An isoleucine on a loop of the phage major tail protein marked this binding site, with an arginine, glutamates and leucines nearby. The binder was a nanobody (VHH). Every structure and every effect on binding described here came from computational prediction, and none was measured.

Target sequence: MSENQKILPVVNISKLYAAHLKTETLEKIDFDTPRYLEGVKQLGIKPKQNSDDYYHEGRKVLTEQTLEDITVTINITDLTDEDECYLMGHKLAKTGGFIRNGNDIAPTVAFLYEADKAQGVKQYGILYAGTCGLGDETIKDQEGKTNYQSKQIQASFRPLINGKWQYKVSSDSPNVTQEFLKNFFNQVTLAEELEEQTDNKVTQ

Starting nanobody: QLQLVESGGGLVQAGGSMRLSCAASGSIKMQVIGWHRQAPGKQRELVAAITDDRTDYDDSVKGRFTISRDNTKNTVYLQMNSLKVEDTAVYYCARWSFNNGDAAYWGQGTQVTVSS

Predicted structure:
Amino acid sequence: MSENQKILPVVNISKLYAAHLKTETLEKIDFDTPRYLEGVKQLGIKPKQNSDDYYHEGRKVLTEQTLEDITVTINITDLTDEDECYLMGHKLAKTGGFIRNGNDIAPTVAFLYEADKAQGVKQYGILYAGTCGLGDETIKDQEGKTNYQSKQIQASFRPLINGKWQYKVSSDSPNVTQEFLKNFFNQVTLAEELEEQTDNKVTQ
Amino acid sequence: QLQLVESGGGLVQAGGSMRLSCAASGSIKMQVIGWHRQAPGKQRELVAAITDDRTDYDDSVKGRFTISRDNTKNTVYLQMNSLKVEDTAVYYCARWSFNNGDAAYWGQGTQVTVSS
Repeated sequence: MSENQKILPVVNISKLYAAHLKTETLEKIDFDTPRYLEGVKQLGIKPKQNSDDYYHEGRKVLTEQTLEDITVTINITDLTDEDECYLMGHKLAKTGGFIRNGNDIAPTVAFLYEADKAQGVKQYGILYAGTCGLGDETIKDQEGKTNYQSKQIQASFRPLINGKWQYKVSSDSPNVTQEFLKNFFNQVTLAEELEEQTDNKVTQ
Repeated sequence: QLQLVESGGGLVQAGGSMRLSCAASGSIKMQVIGWHRQAPGKQRELVAAITDDRTDYDDSVKGRFTISRDNTKNTVYLQMNSLKVEDTAVYYCARWSFNNGDAAYWGQGTQVTVSS
């Protein structure tokens, strides 16, 4: 069944997965199987661009937008010990819990997400190459009321070596199949560009 | 406006070494920068690429070429060792452009000629 894509607002985030980047070469980019992260509350994606103007003889002839930064903020109920290690590069302890070492190196991860849009439409996305940072922690005294705090993860993203940093698709996007969407979180998809109409393909 | 200027080419005997430079007019952070080459009568080909923390090479130059960067000088280098006659080409550096989804600009390039 084919649907025309509609202009609908995003309502909330419902699912978040992470996957380690294993291989990044000119010929192959490969990730681990995505791992579910329970309890996501919010996902913020903040690309920052520079606008660069080119002038010839005092006239502006070109404006170029260049990507300067990609900050991703995740608010999540809590992280299990395993999720802390998976995202931040910490090690599980023999006595339970995990150890943060001074020389820990956060791995590069993709984030895969599902968000609800109005009228039952879903949006799916992949942020390809990010490094999670440690957030501030405040351990508060309880003064007659319980004060529960969510965790915030801040991650810095970059483009992959193939130049891609994000893929997005809606359940009502042209050419998308229900089988593709049902399997969206089973792997990290490296989406390919649609061929241009001026390609030799049209002459066939 | 960010511009990339190639330099360092010239004539070299086979087996020799040469280092190319790609000077940027501004920050190269977040940029995927590649060295490409175009031999006479051939299509331009990517030979090496660098991100903030990854590098990779075409098979034809692996082990002989090394791409690197100096963020304090906003410069990307291509060290070419054990040069062969078939490495003769005009070499270009280019960056990925968000608006284009491909290389932003092709400059004049720098000629590398390897003589036998």

Residues are numbered sequentially along each chain, without an antibody numbering scheme, and that isoleucine is target Ile161. Each variant was built on the template, meaning the best design up to that point.

## Variant 1: Ala104Lys

Ala104, in the binder's CDR3, had no persistent contact with the target. Changing it to lysine was predicted to be neutral. The lysine found no lasting partner either, which probably explains the result, and the starting design remained the template.

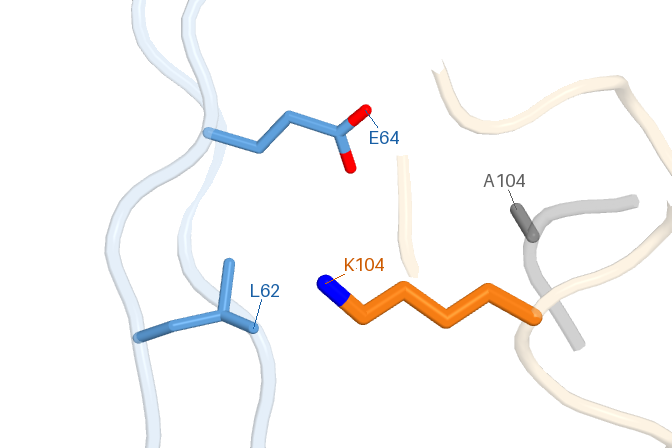
Ala104Lys, with the old side chain in gray, the new one in orange, and target Leu62 and Glu64 in blue. Each close-up shows one of several predicted models, with close polar atoms joined by dashes; only those that persist from model to model count as bonds in the text.

## Variant 2: Arg95Thr/Tyr105Gly

In CDR3, Arg95 formed a salt bridge with target Glu64, while Tyr105 had no regular partner. Replacing both left the modelled interaction about the same, and neither edit was kept. The new residues made no stable contacts, but binder Ser27 gained a hydrogen bond to target Glu68 and binder Asp52 settled against target Arg158. The salt bridge was either worth little or compensated for.

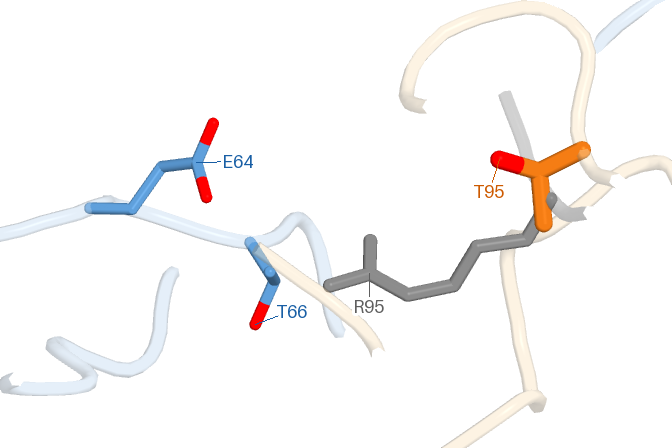
Arg95Thr, shown with target Glu64 and Thr66.

## Variant 3: Gln31Leu/Ala49Ile

Gln31 in CDR1 grazed target Leu67, and Ala49 in CDR2 rested on target Ile161. The pair of edits was computed to be unfavorable and was dropped. The binder could no longer be placed reliably, so there were no new contacts to read. A branched isoleucine may have been too large for alanine's spot, though the edit at 31 could also have been responsible.

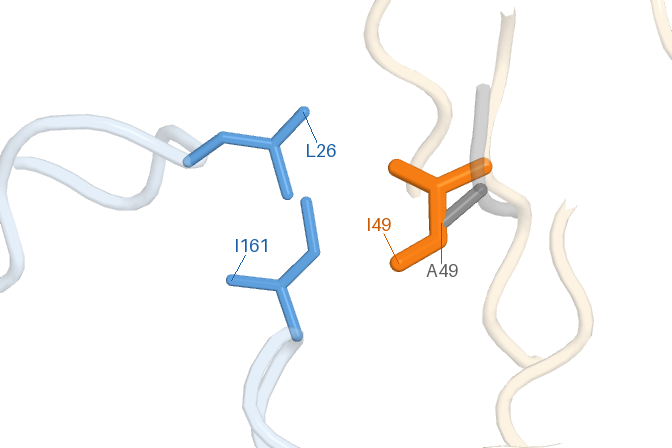
Ala49Ile, shown with target Leu26 and Ile161.

## Variant 4: Val32Thr/Thr55Pro

Val32 in CDR1 lay against target Ile161, whereas Thr55 in CDR2 made no consistent contact. These edits brought a predicted gain, and the variant became the template.

Threonine has nearly valine's shape with a hydroxyl in place of one methyl, and Thr32 kept the Ile161 contact while hydrogen bonding to the backbone of target Leu160. Binder Ser25, Ser27 and Thr51 also gained hydrogen bonds, respectively to target Tyr54, Glu68 and the Pro159 backbone. Target Arg158 lost its contact with binder Met30 and its salt bridge with binder Asp53. The new hydroxyl is a plausible cause, but Pro55, though it did not engage the target, may have helped by stiffening CDR2.

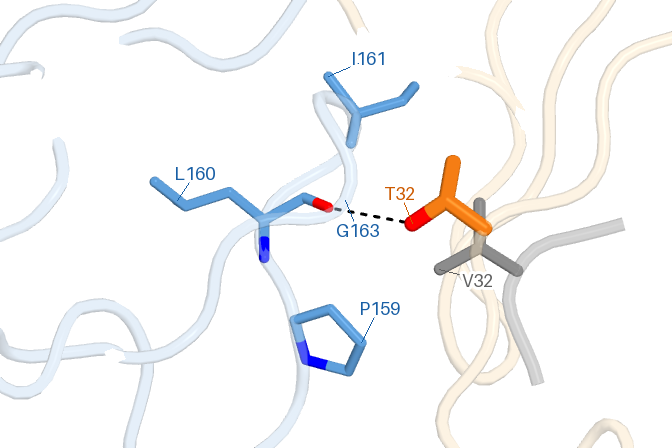
Val32Thr, shown with target Pro159, Leu160, Ile161 and Gly163.

## Variant 5: Arg54Val

Arg54 in CDR2 made a salt bridge with target Glu24 but also leaned on the positively charged target Arg158. With valine there, the modelled interaction got stronger, and the edit was carried forward. Val54 still touched Arg158, so relief from charge repulsion apparently outweighed the lost salt bridge. A contact between binder Asn99 and target Lys164 also disappeared.

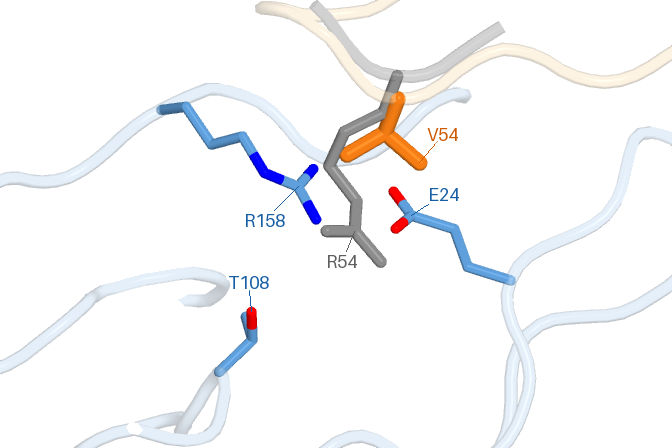
Arg54Val, shown with target Glu24, Thr108 and Arg158.

## Variant 6: Lys29His/Thr51Trp

Lys29 in CDR1 lay against target Glu68. Thr51 in CDR2 hydrogen bonded to the target's Pro159 backbone and nestled against its Leu160 and Ile161. The variant was predicted to be strongly deleterious and was discarded. No trustworthy binding arrangement emerged. Tryptophan lacks threonine's hydroxyl and probably overfilled the space, although the histidine's share could not be separated.

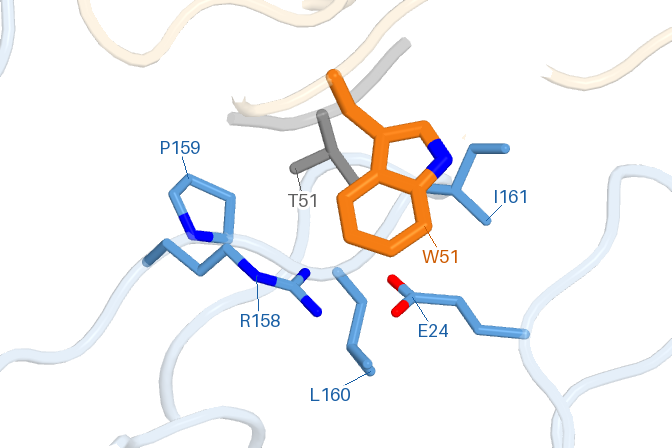
Thr51Trp, shown with target Glu24 and Arg158 through Ile161.

## Variant 7: Asp56Tyr

Asp56 in CDR2 touched target Thr25 and Leu26 and hydrogen bonded to the Leu26 backbone. Tyrosine produced a large predicted loss, so the template stayed. The ring reached Leu26, but the binder shifted. Its Thr32 lost the hydrogen bond to target Leu160, its Ala49 left target Ile161, and its Gln1 lost a backbone hydrogen bond to target Glu64. The extra bulk seems to have levered the binder out of position.

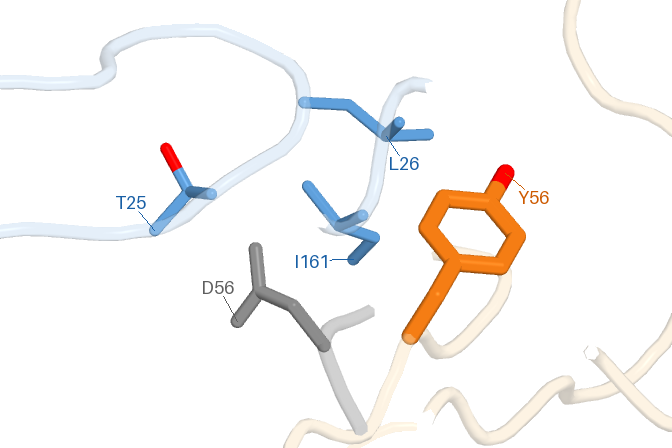
Asp56Tyr, shown with target Thr25, Leu26 and Ile161.

## Variant 8: Asn99Phe

Asn99 in CDR3 only brushed target Lys164 and Glu193. Phenylalanine was expected to make little difference and was not adopted. The ring found no lasting contact to reward its hydrophobic surface. Elsewhere, binder Trp96 met target Gly163, while binder Lys29 parted from target Glu68.

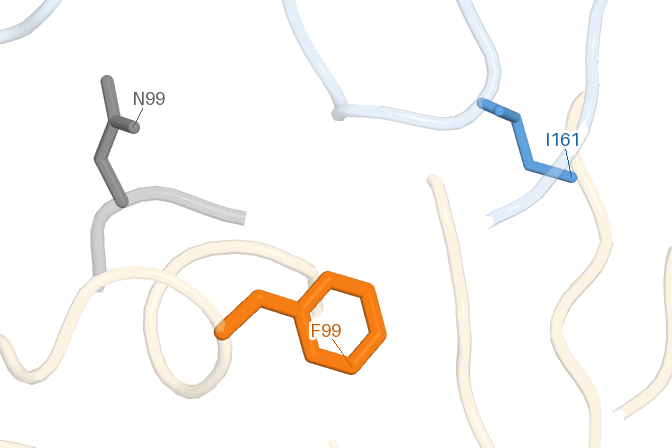
Asn99Phe, with the old binder superimposed on the new pose and target Ile161 drawn.

## Variant 9: Gly26Ala

Gly26 in CDR1 made glancing contact with target Asp52. Alanine was computed to be neutral, leaving the template unchanged. Ala26 skimmed target Asp52, Tyr54 and Thr66, presumably too lightly for the added methyl to matter.

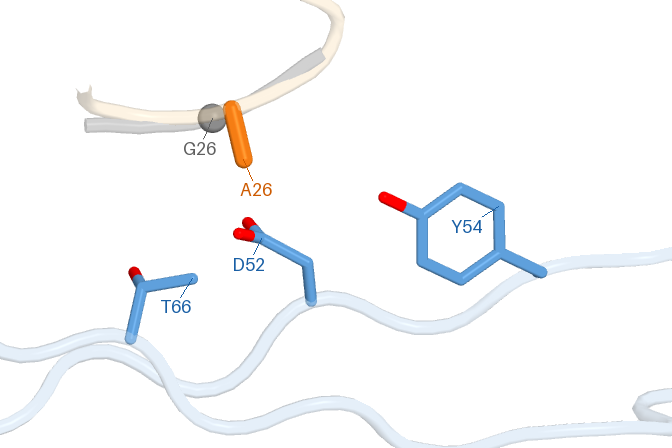
Gly26Ala, shown with target Asp52, Tyr54 and Thr66.

## Variant 10: Asp56Gly

The template still had Asp56 against target Thr25 and Leu26, hydrogen bonded to the latter's backbone. Removing the side chain was predicted to be beneficial, and Gly56 entered the template.

Glycine lost the hydrogen bond and only grazed target Leu26 and Ile161, so the contacts alone did not explain the gain. However, the predictions ran in order of size, with glycine ahead of aspartate and tyrosine far behind. This suggests that room mattered more here than the hydrogen bond.

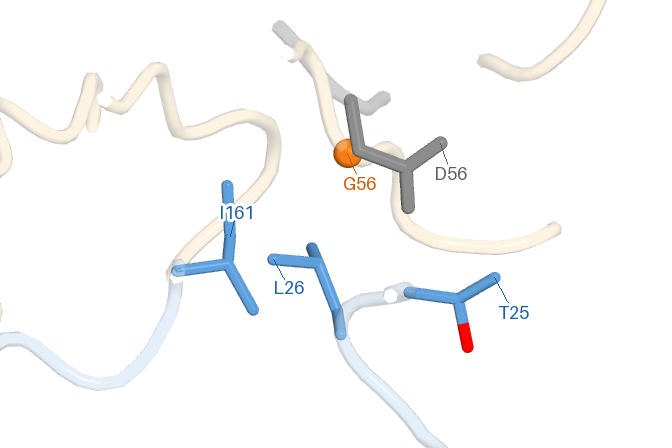
Asp56Gly, shown with target Thr25, Leu26 and Ile161.

## Variant 11: Ala49Gln/Ile50Arg

In CDR2, Ala49 sat against target Ile161, and its neighbour Ile50 had no stable target contact. The modelled interaction got much weaker, and both edits were rejected.

Gln49 reached target Leu26 and hydrogen bonded to the Ile161 backbone, while Arg50 found no partner. The binder moved, bringing its Met30 and Thr51 against target Pro159 and switching Thr51's hydrogen bond from the Pro159 backbone to that of Ile161. Binder Thr32 lost its hold on both Leu160 and Ile161. As in variant 3, enlarging position 49 may have disturbed the fit, but again a second edit clouded the cause.

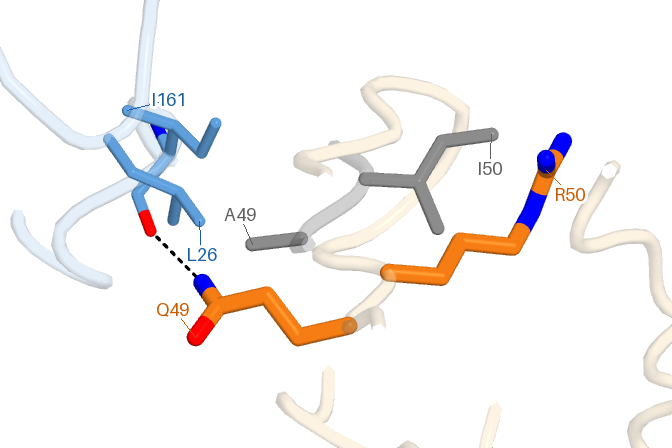
Ala49Gln/Ile50Arg, shown with target Leu26 and Ile161.

## Variant 12: Gln31Tyr/Trp96Phe

Gln31 in CDR1 was in faint contact with target Leu67 and Pro159, and Trp96 in CDR3 rested on target Asn162. Together the edits were expected to help, and both joined the template.

Tyr31 lay against Leu67 and hydrogen bonded to its backbone, a role suited to a residue with both a ring and a hydroxyl. The smaller Phe96 kept the Asn162 contact and added target Gly163, perhaps by fitting the loop more closely. Neither edit was tested alone, so either or both may have helped.

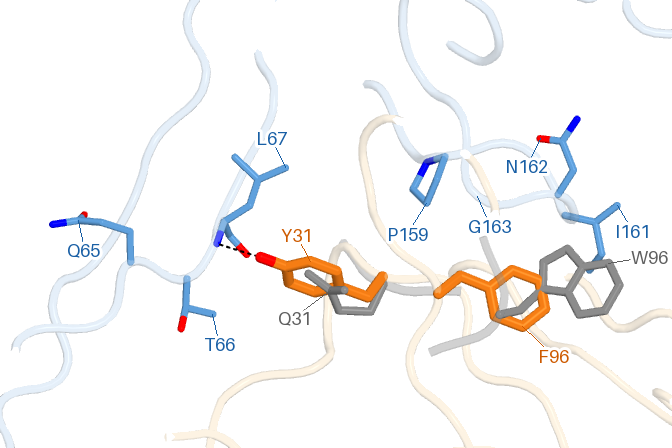
Gln31Tyr/Trp96Phe, shown with target residues including Leu67, Pro159, Asn162 and Gly163.

## Variant 13: Phe98Pro

Phe98 in CDR3 pressed against target Leu67 and Trp165. Proline brought no clear predicted gain or loss, and the template kept phenylalanine. Pro98 merely skirted target Gly163, Lys164 and Trp165. The contacts did not explain why losing the aromatic packing cost so little.

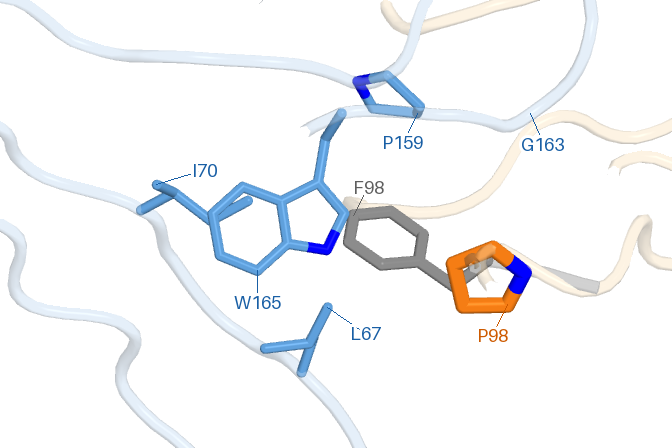
Phe98Pro, shown with target Leu67, Ile70, Pro159, Gly163 and Trp165.

## Variant 14: Thr32Tyr/Thr51Trp

Binder Thr32 and Thr51 both touched target Ile161 and hydrogen bonded to the target backbone, at Leu160 and Pro159 respectively. Replacing them with aromatics was computed to be highly unfavorable, and the threonines stayed. As in the other variant containing Trp51, no reliable pose was found. Large rings probably could neither fit against this loop nor reproduce those hydrogen bonds, though the two effects were not separated.

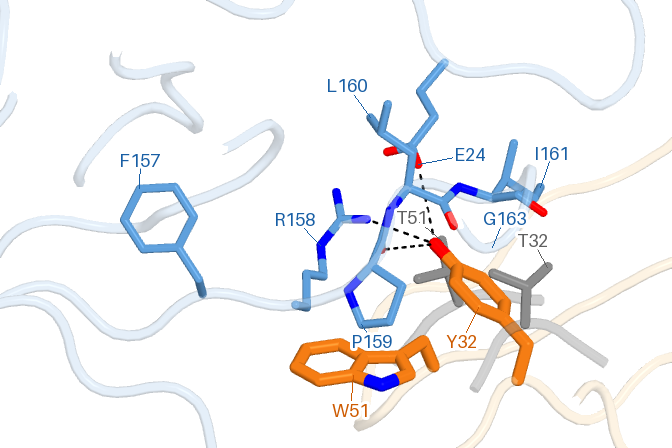
Thr32Tyr/Thr51Trp, shown with target Glu24, Phe157 through Ile161, and Gly163.

## Variant 15: Ser27Asn/Asp102Glu

Ser27 in CDR1 lightly touched target Thr66 and Glu68, while Asp102 in CDR3 had no persistent partner. The edits were expected to hurt and were not kept. Asn27 made similarly faint contacts, now including target Asp52, and Glu102 remained unengaged. Binder Tyr31, however, lost its packing against target Leu67. The larger asparagine might have nudged CDR1, but a role for Glu102 could not be excluded.

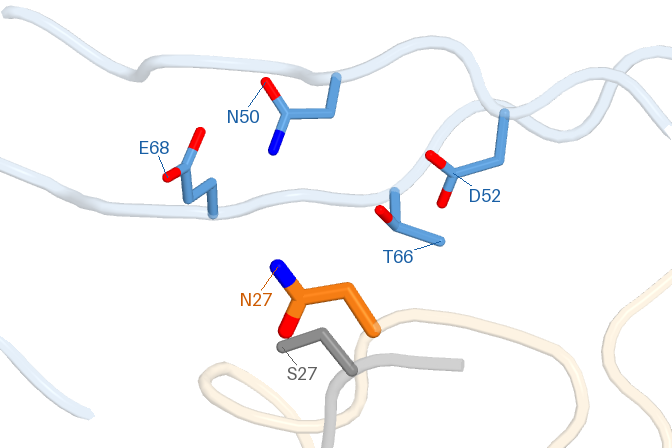
Ser27Asn, shown with target Asn50, Asp52, Thr66 and Glu68.

## The final design

The best design was variant 12, carrying Gln31Tyr/Val32Thr/Arg54Val/Thr55Pro/Asp56Gly/Trp96Phe. Its predicted binding was far better than that of the starting nanobody, and its interface was modelled with confidence.

Final nanobody: QLQLVESGGGLVQAGGSMRLSCAASGSIKMYTIGWHRQAPGKQRELVAAITDDVPGYDDSVKGRFTISRDNTKNTVYLQMNSLKVEDTAVYYCARFSFNNGDAAYWGQGTQVTVSS

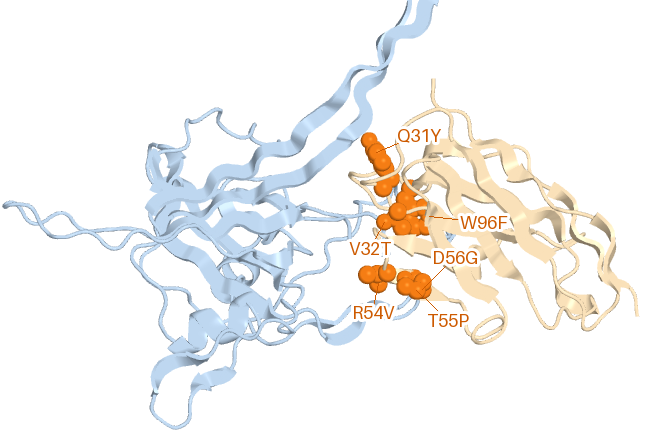
The final complex, with the target in pale blue, the binder in pale orange, and side chains that differ from the start as orange spheres.

## What this target wants from a binder

The predictions favored a close fit around the target's Pro159 to Ile161 segment. Threonines at binder positions 32 and 51 combined compact packing with hydrogen bonds to its backbone, and Ala49 supplied a small hydrophobic contact. Nearby, single edits supported an uncharged valine at 54, beside target Arg158, and glycine at 56, facing target Leu26.

Around this core, the favored design placed Met30 along target Leu67 to Ile70, Tyr31 on Leu67, Phe96 on Asn162 and Gly163, and framework Leu46 on Leu26. The binder's Phe98 ring and Arg95 salt bridge appeared replaceable, and the edits at 26, 99 and 104 offered no predicted benefit.

The clearest things to avoid, by these predictions, were a bulky ring at binder position 56 and an arginine next to target Arg158. Larger side chains at 32, 49 and 51 also looked risky: they were tried only in paired edits, but every such variant was computed to bind more weakly.